Substitutions in a minibinder against a COQ10 START domain protein

The target is a coenzyme Q-binding protein COQ10 START domain-containing protein from a SAR86 cluster bacterium, and the binder is a 66-residue design with three helices. All structures and effects described here come from a prediction model and may not reflect real binding.

Target sequence: MPSNFNYEEFIAKDSKEVFELISNFEDYKNFLPGCTDSEILSRTKDYDIGRLNFNFFNKDYFIESRNSKMPTELNIKQLKGPFNSLDASWKVVEKDLGCLVIFSVEFNAPILLRPFMQQSLIDTFASKFISAFLKKVS

Starting binder sequence: DVDPGAEFLVHARLDMEDDPEKRELLRQLAEILRRAAENGGELTPEDREAAERIVARYQELAELRR

Computed backbone of the complex, before any changes:
Amino acid sequence: MPSNFNYEEFIAKDSKEVFELISNFEDYKNFLPGCTDSEILSRTKDYDIGRLNFNFFNKDYFIESRNSKMPTELNIKQLKGPFNSLDASWKVVEKDLGCLVIFSVEFNAPILLRPFMQQSLIDTFASKFISAFLKKVS
Amino acid sequence: DVDPGAEFLVHARLDMEDDPEKRELLRQLAEILRRAAENGGELTPEDREAAERIVARYQELAELRR
Repeated sequence: MPSNFNYEEFIAKDSKEVFELISNFEDYKNFLPGCTDSEILSRTKDYDIGRLNFNFFNKDYFIESRNSKMPTELNIKQLKGPFNSLDASWKVVEKDLGCLVIFSVEFNAPILLRPFMQQSLIDTFASKFISAFLKKVS
Repeated sequence: DVDPGAEFLVHARLDMEDDPEKRELLRQLAEILRRAAENGGELTPEDREAAERIVARYQELAELRR
């Protein structure tokens, strides 16, 4: 059974400006916790291949992903990384006087490690990343 | 087989764990996963069995100390 995290918040800013900040994958190294590098390895008409490097617990990790960008939605699918699978999505919905930012992620940890993937752990890690994005767009 | 990055998930759990017995189990599991990463992601039969015992004991302690 996959793990998930969902979050939404209203931001009193223009939706196009907010989405541009959130979807700027190459900028992630400048604000995401533990992120030491962020780059697009390959660009195609339909999707990008991206890479994020992290240093956590004095060890280096990475995620490579297939990034699909639409006018108000960014989808990130892990191709290589610590999870068996991970799919994340950002959506930004225009509203009166601002926008609603919607984030979701669904992932499968390796089966051996699933007993350790309690929701409190997931919420704690996801909230740190969400807080960084919210700070970036505020 | 286990991805080299899977050790991250154990360290993430360990960072939030304050029960000494659970911490020791997580440390042992992290070491097993570190060895697997050095061996191309493959657990030896002995390490797989040890990891499974560690997970079972952790779950037992979590049940008892809930």

The site is largely hydrophobic. The target presents Leu112, Leu113, Pro115, Phe116, Leu121 and Phe125 from helices, Phe56, Lys59 and Tyr61 from strands, and Phe57, Phe83, Met117 and Gln118 from loops. Binder helix 1 spans much of this surface, while helices 2 and 3 meet the stretch from target Leu112 to Phe116. Each candidate carries one or more substitutions in the incumbent, the best binder so far, and is compared with it.

(1) Leu9→Phe + Val10→Ala + Met16→Asp alters helix 1. Leu9 touches target Phe83, Leu113 and Met117, Val10 touches target Leu113, and Met16 lies against target Leu121 and Thr124. After these substitutions, the binder is predicted to hold the target more loosely than the incumbent does. It adopts a different pose, with Phe9 among target Phe83, Phe107, Leu121, Ile122 and Phe125, Ala10 just grazing target Leu121, and Asp16 in a salt bridge with target Lys128. Giving up the contacts with target Leu113 may cost more than the new ones return, but no single substitution can be blamed. The starting design remains the incumbent.

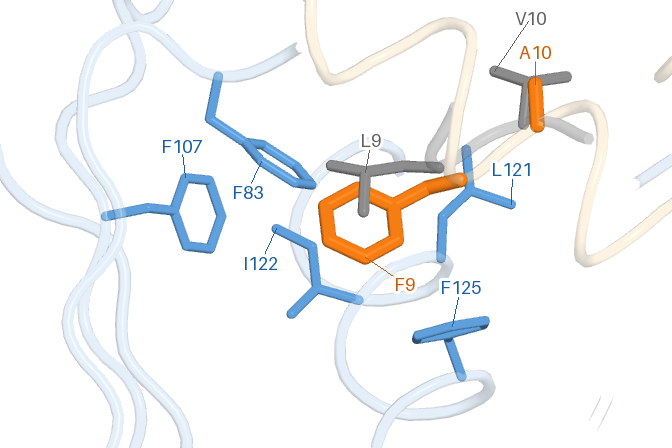
Leu9→Phe + Val10→Ala near target Phe83, Phe107, Leu121, Ile122 and Phe125, with the old binder laid onto the new pose, old side chains gray, new ones orange and target residues blue. These views use one predicted model apiece and draw its polar contacts as dashes; the discussion ignores those that don't recur across predictions.

(2) Val2→Leu changes a residue of the N-terminal loop that has no steady contact with the target. The complex between the target and this variant is predicted to be tighter than the incumbent's. Leu2 rests against target Pro110, probably because the extra carbon lets it reach a nonpolar ring that valine falls short of. The substitution is carried forward.

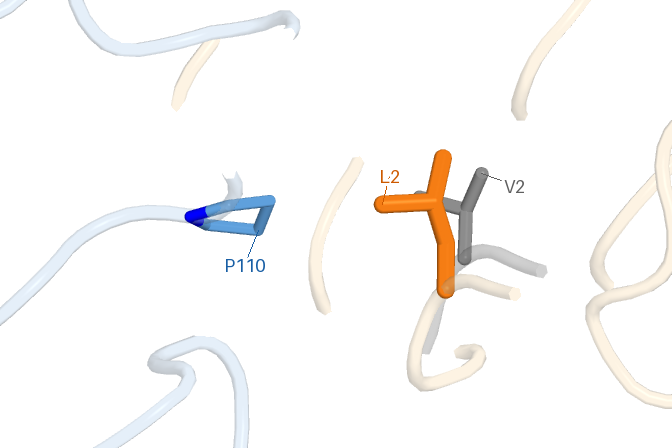
Val2→Leu beside target Pro110.

(3) Ala62→Arg lies in helix 3, where the alanine makes no lasting contact with the target. With this substitution, predicted binding gets better. Arg62 hydrogen-bonds to the backbone of target Pro115 and lies against target Gln118, which also gains a hydrogen bond from binder Tyr58. A long side chain tipped with hydrogen-bond donors seems well suited to this polar edge of the site. The candidate becomes the incumbent.

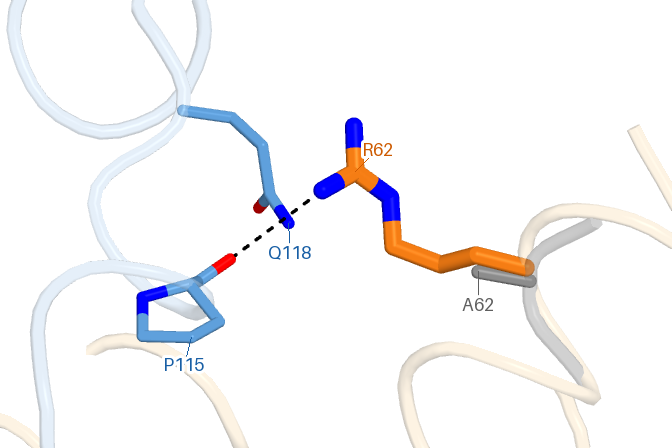
Ala62→Arg with target Pro115 and Gln118.

(4) Leu9→Pro replaces the helix 1 leucine that touches target Phe83, Leu113 and Met117. With proline here, the binder likely ranks below the incumbent. Pro9 keeps target Leu113 and Met117 but misses Phe83. Binder Val10 gains target Phe116, while binder Asp3 leaves target Gly81 and binder Glu7 loses its contact and salt bridge with target Lys59. The cost may lie in these neighboring losses as much as in the shorter side chain. The substitution is dropped.

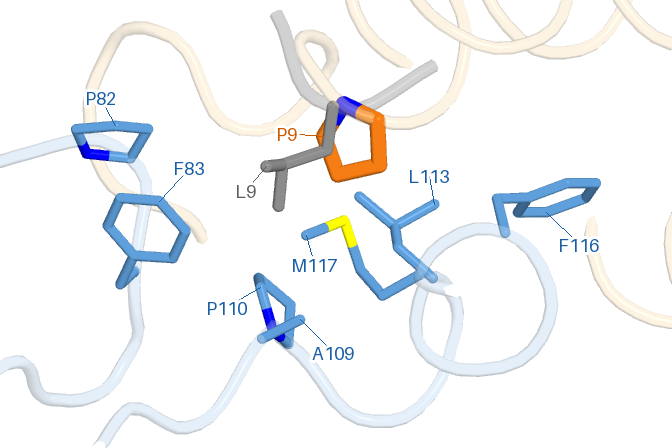
Leu9→Pro among target Phe83, Leu113, Phe116, Met117 and nearby residues.

(5) Asp3→Pro + Met16→Gln + Lys22→Ile spans three segments of the binder. Asp3, in the N-terminal loop, touches target Gly81, Met16 in helix 1 touches target Leu121 and Thr124, and Lys22 in helix 2 has no steady partner on the target. The binder is modified at all three positions, and its predicted affinity rises. Pro3 nestles against target Pro82, Phe83 and Pro110, Gln16 keeps only target Leu121, and Ile22 makes no steady contact. Binder Pro4 gains target Phe62 and Gly81, binder Glu7 trades target Lys59 for Tyr61, and binder Arg13 loses its hydrogen bond to target Gln118. A rigid, nonpolar ring plausibly suits the target's prolines and phenylalanine better than a carboxylate does, although its contribution is not isolated. All three substitutions are carried forward.

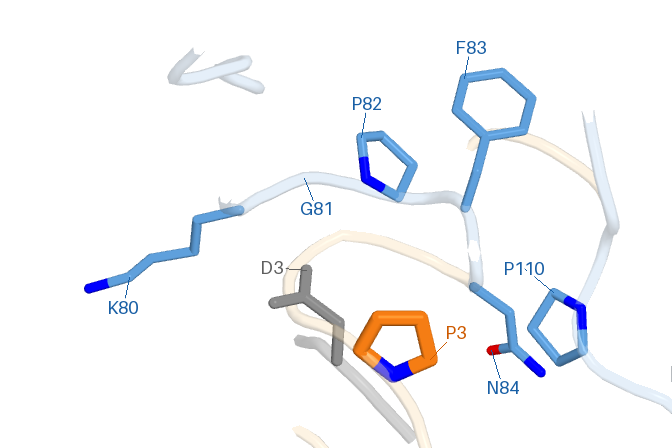
Asp3→Pro beside target Gly81, Pro82, Phe83 and Pro110.

(6) Ala12→Pro falls within helix 1, where the alanine touches target Phe57. After this substitution, the binder is expected to hold the target far more loosely than the incumbent does. The model cannot place it on the target reliably, so no new contacts can be described. Proline lacks the amide hydrogen needed for helical hydrogen bonding, and at this position it may distort the main binding helix. The incumbent stands.

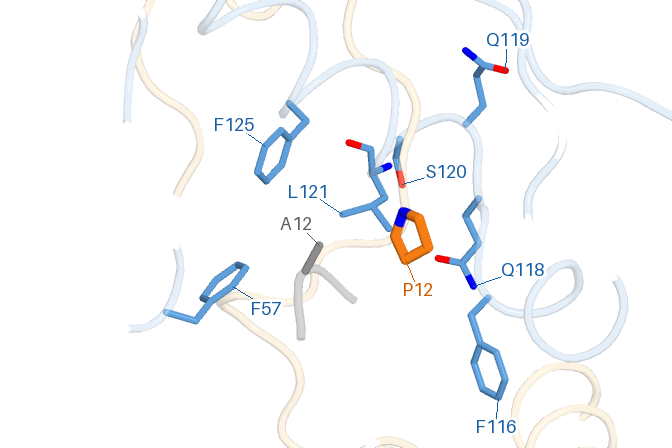
Ala12→Pro near target Phe57, Leu121 and Phe125, with the variant laid onto the earlier design's pose.

(7) Tyr58→Asp replaces a helix 3 residue that lies against target Pro115 and Phe116 and hydrogen-bonds to target Gln118. The variant's complex with the target is predicted to be far weaker than the incumbent's. Asp58 retains only target Phe116. Binder Pro4 loses target Gly81 and binder Leu29 loses target Leu113, while binder Val10 and Arg62 gain target Phe116 and Gln118, respectively. Aspartate is probably too short to supply tyrosine's nonpolar cover and hydrogen bond, and it puts a charge beside an aromatic ring. It is not retained.

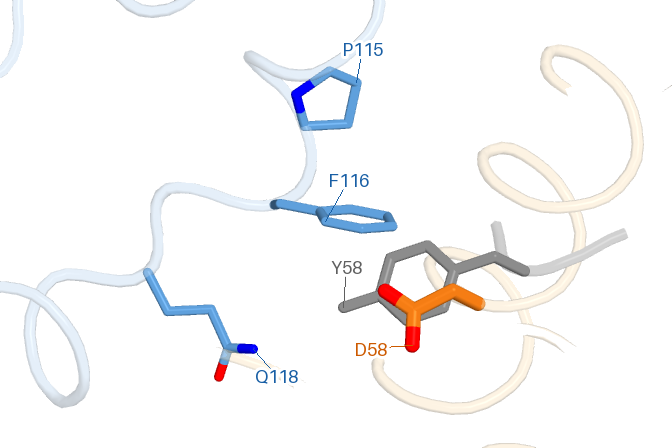
Tyr58→Asp with target Pro115, Phe116 and Gln118.

(8) Glu7→Asp shortens an acidic side chain of helix 1 that touches target Tyr61. Here, predicted binding stays about where it was. Asp7 still touches target Tyr61, adds a hydrogen bond to it and forms a salt bridge with target Lys59. These bonds may bring little net gain because the same groups can otherwise bond to water. Glu7 stays in the incumbent.

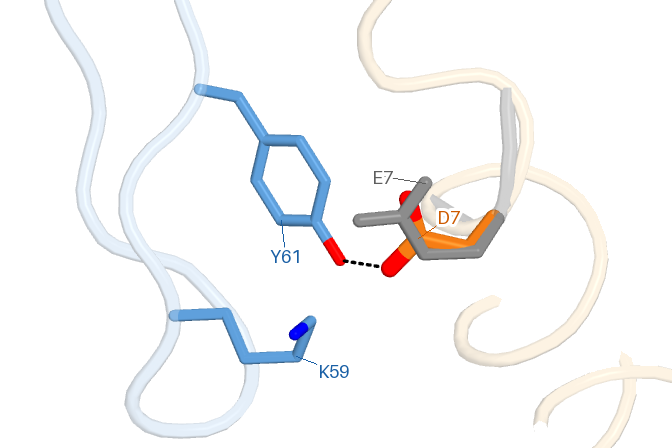
Glu7→Asp with target Lys59 and Tyr61.

(9) Leu9→Pro is now made in the incumbent that carries Pro3, where Leu9 touches target Phe83, Ala109, Leu113 and Met117. With this substitution, the binder likely ranks alongside the incumbent. Pro9 touches target Phe116 and Met117. Binder Val10 moves from target Leu113 to Phe116, binder Ala12 gains target Leu121, and binder Arg13 regains its hydrogen bond to target Gln118, while binder Pro4 and Glu7 lose target Gly81 and Tyr61. The contrast with candidate 4 suggests that context matters: Pro3 now also covers target Phe83, and Glu7 has no salt bridge left to lose. Leu9 is kept.

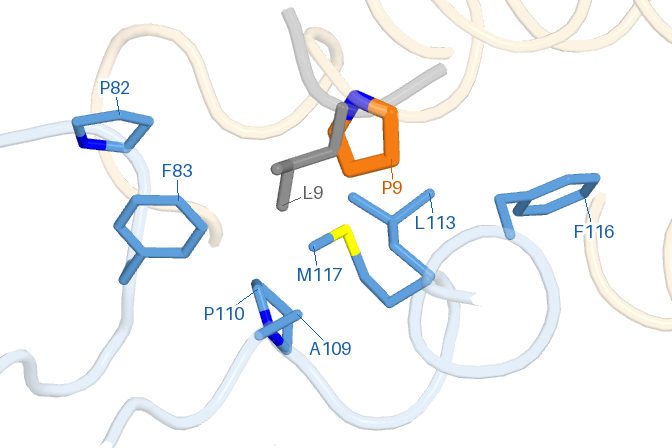
Leu9→Pro among target Phe83, Ala109, Leu113, Phe116, Met117 and nearby residues.

(10) Ala12→Phe enlarges the helix 1 residue that touches target Phe57. The binder takes on an aromatic ring here, and its predicted affinity falls. Phe12 reaches target Phe57, Leu121 and Phe125, so the added contacts do not explain the result. The ring may crowd a closely fitted spot, and the outcomes with both proline and phenylalanine are consistent with a preference for a small, helix-forming residue. Ala12 remains.

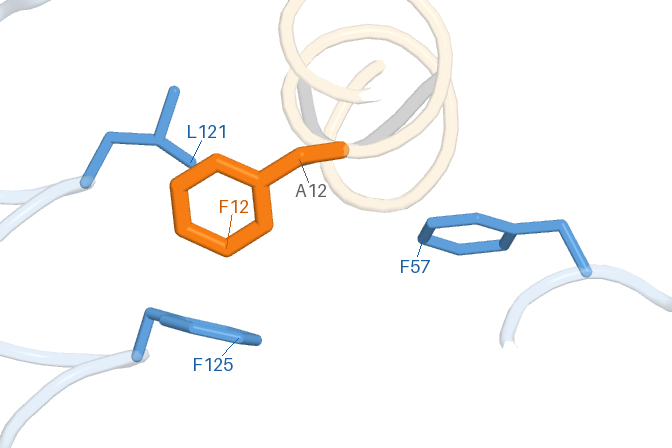
Ala12→Phe with target Phe57, Leu121 and Phe125.

(11) Ala12→Val + Leu33→Asn + Tyr58→His changes one residue in each helix. Ala12 touches target Phe57, Leu33 touches target Leu113, and Tyr58 meets target Pro115 and Phe116 and hydrogen-bonds to target Gln118. After these substitutions, the binder is predicted to hold the target far more loosely than the incumbent does. No dependable binding arrangement emerges. Valine is less favorable in a helix than alanine, asparagine is a polar partner for a leucine, and histidine has less reach than tyrosine, so any or all could contribute. None is carried forward.

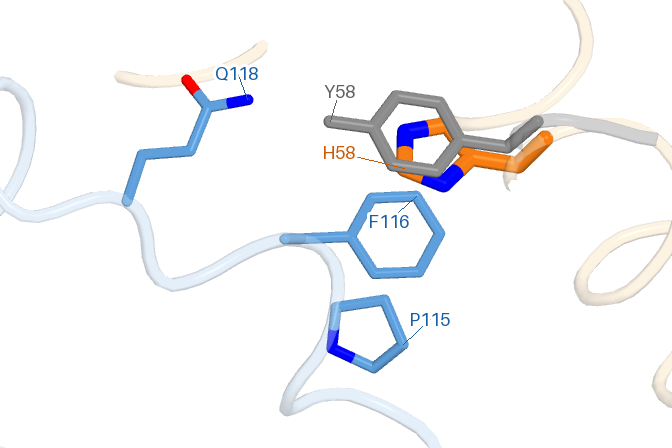
Tyr58→His near target Pro115, Phe116 and Gln118, with the variant laid onto the earlier design's pose.

(12) Ala51→Ser adds a hydroxyl to a helix 3 residue that touches target Leu112. The resulting complex is predicted to be about as tight as the incumbent's. Ser51 keeps the contact with target Leu112, although binder Val55 loses its own. This part of the interface appears to tolerate a small polar group. The incumbent is unchanged.

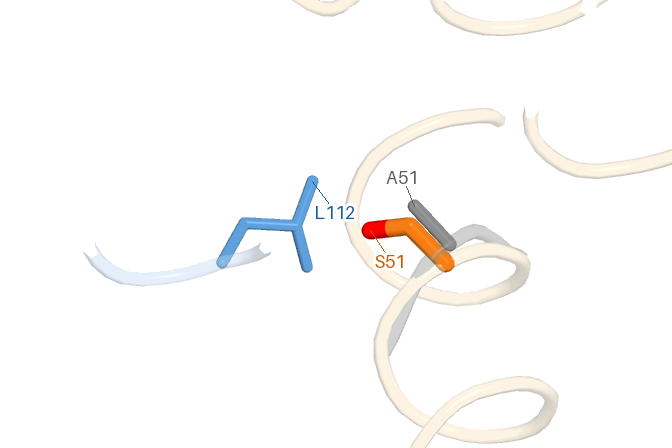
Ala51→Ser beside target Leu112.

(13) Leu26→Phe replaces a helix 2 residue that lies against target Phe116. With this change, predicted binding gets worse. Phe26 touches the same target residue, but binder Tyr58 loses target Pro115. The larger, stiffer side chain may disturb the fit of neighboring binder residues around target Phe116. Leu26 is retained.

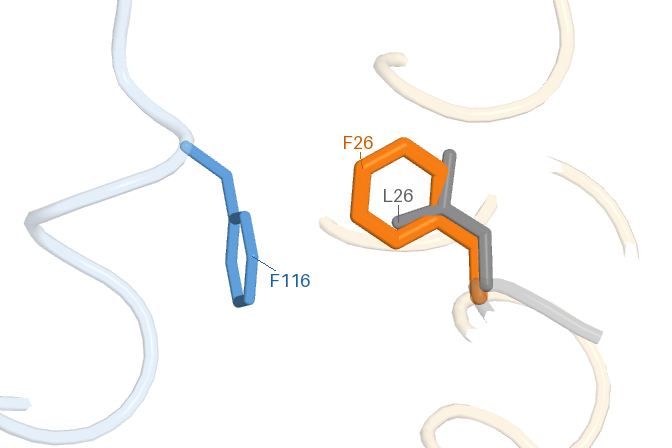
Leu26→Phe beside target Phe116.

(14) Gln59→Trp changes a helix 3 residue that touches target Pro115. With tryptophan here, the binder likely ranks level with the incumbent. Trp59 also rests on target Pro115, while binder Val55 loses target Leu112 and Pro115. Any benefit of the indole against the proline ring may be offset by those losses. The substitution is not adopted.

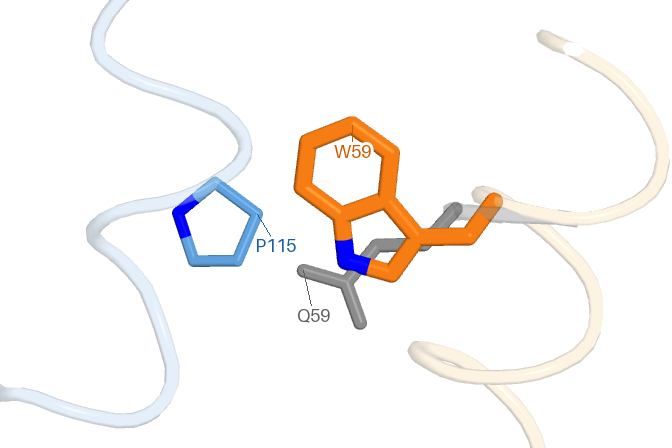
Gln59→Trp beside target Pro115.

(15) Arg13→Asp reverses the charge of a helix 1 residue that lies against target Phe116 and Leu121. The binder is modified in this way, and its computed affinity falls. The pose shifts, and Asp13 hydrogen-bonds to target Ser120 and Thr124. In the binder's N-terminal loop, Leu2 loses target Pro110, Pro3 exchanges target Pro82 and Phe83 for Ala109 and Leu113, and Pro4 gains target Pro82. Arginine's long aliphatic stem probably covers hydrophobic surface that aspartate cannot. Arg13 stays.

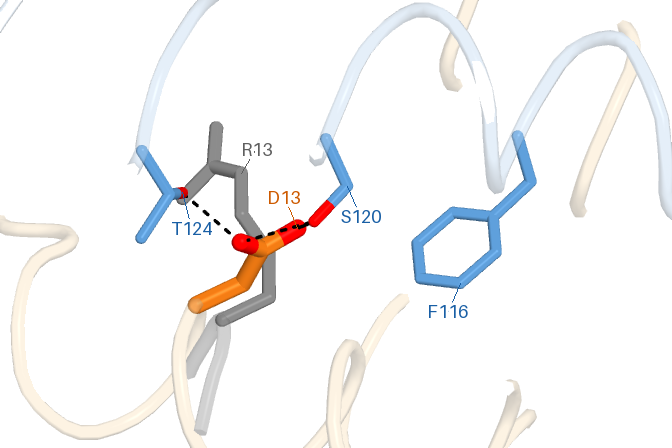
Arg13→Asp with target Phe116, Ser120 and Thr124, with the old binder laid onto the new pose.

(16) Leu29→Met replaces a helix 2 residue that touches target Leu113 and Phe116. After this substitution, the binder is predicted to hold the target more tightly than the incumbent does. Met29 keeps both partners. Binder Val10 gains target Phe116 and binder Arg13 gains target Gln118, while binder Val55 loses target Leu112. The flexible, unbranched methionine may let the helices settle more closely around target Phe116. The substitution is carried forward.

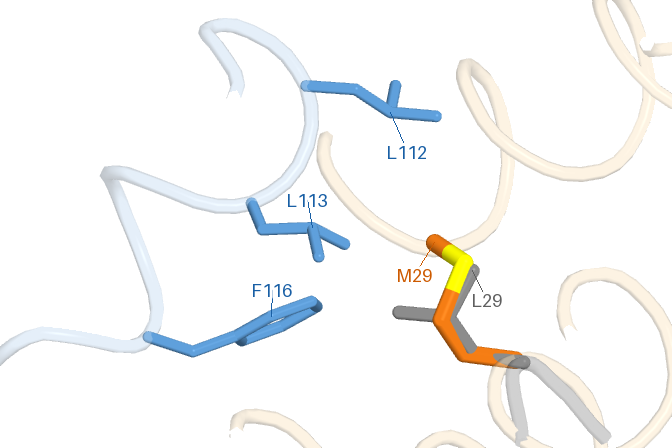
Leu29→Met with target Leu112, Leu113 and Phe116.

Candidate 16 is the best design overall, combining Val2→Leu + Asp3→Pro + Met16→Gln + Lys22→Ile + Leu29→Met + Ala62→Arg. Its interface is modelled with confidence, and it is predicted to bind far better than the starting design.

Final binder sequence: DLPPGAEFLVHARLDQEDDPEIRELLRQMAEILRRAAENGGELTPEDREAAERIVARYQELRELRR

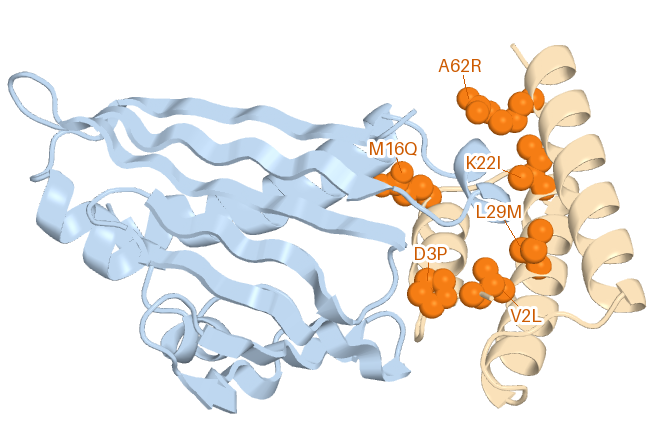
The whole final complex, with the target pale blue, the binder pale orange and side chains that differ from the start shown as orange spheres.

The predictions favor a binder that surrounds target Leu113 and Phe116 with aliphatic side chains, here Leu9, Val10, Leu26, Met29, Leu33 and Val55, with methionine preferred to leucine at position 29. Along helix 1, they favor a small residue at position 12 facing target Phe57 and a long one, Arg13, across target Phe116 and Leu121. Binder Phe8 meets target Phe56, Phe57, Tyr61 and Phe125, but its importance is untested. At one end of the site, nonpolar loop residues suit target Pro82, Phe83 and Pro110, with the evidence clearer for Leu2 than for Pro3. At the other, Tyr58 and Arg62 supply the reach and hydrogen-bonding groups that suit target Pro115 and Gln118. The substitutions made at binder positions 7, 51 and 59 have little predicted effect. The predictions argue most strongly against proline at binder position 12 and aspartate at 58, and also against phenylalanine at 12 or 26 and aspartate at 13, while proline at 9 is at best neutral.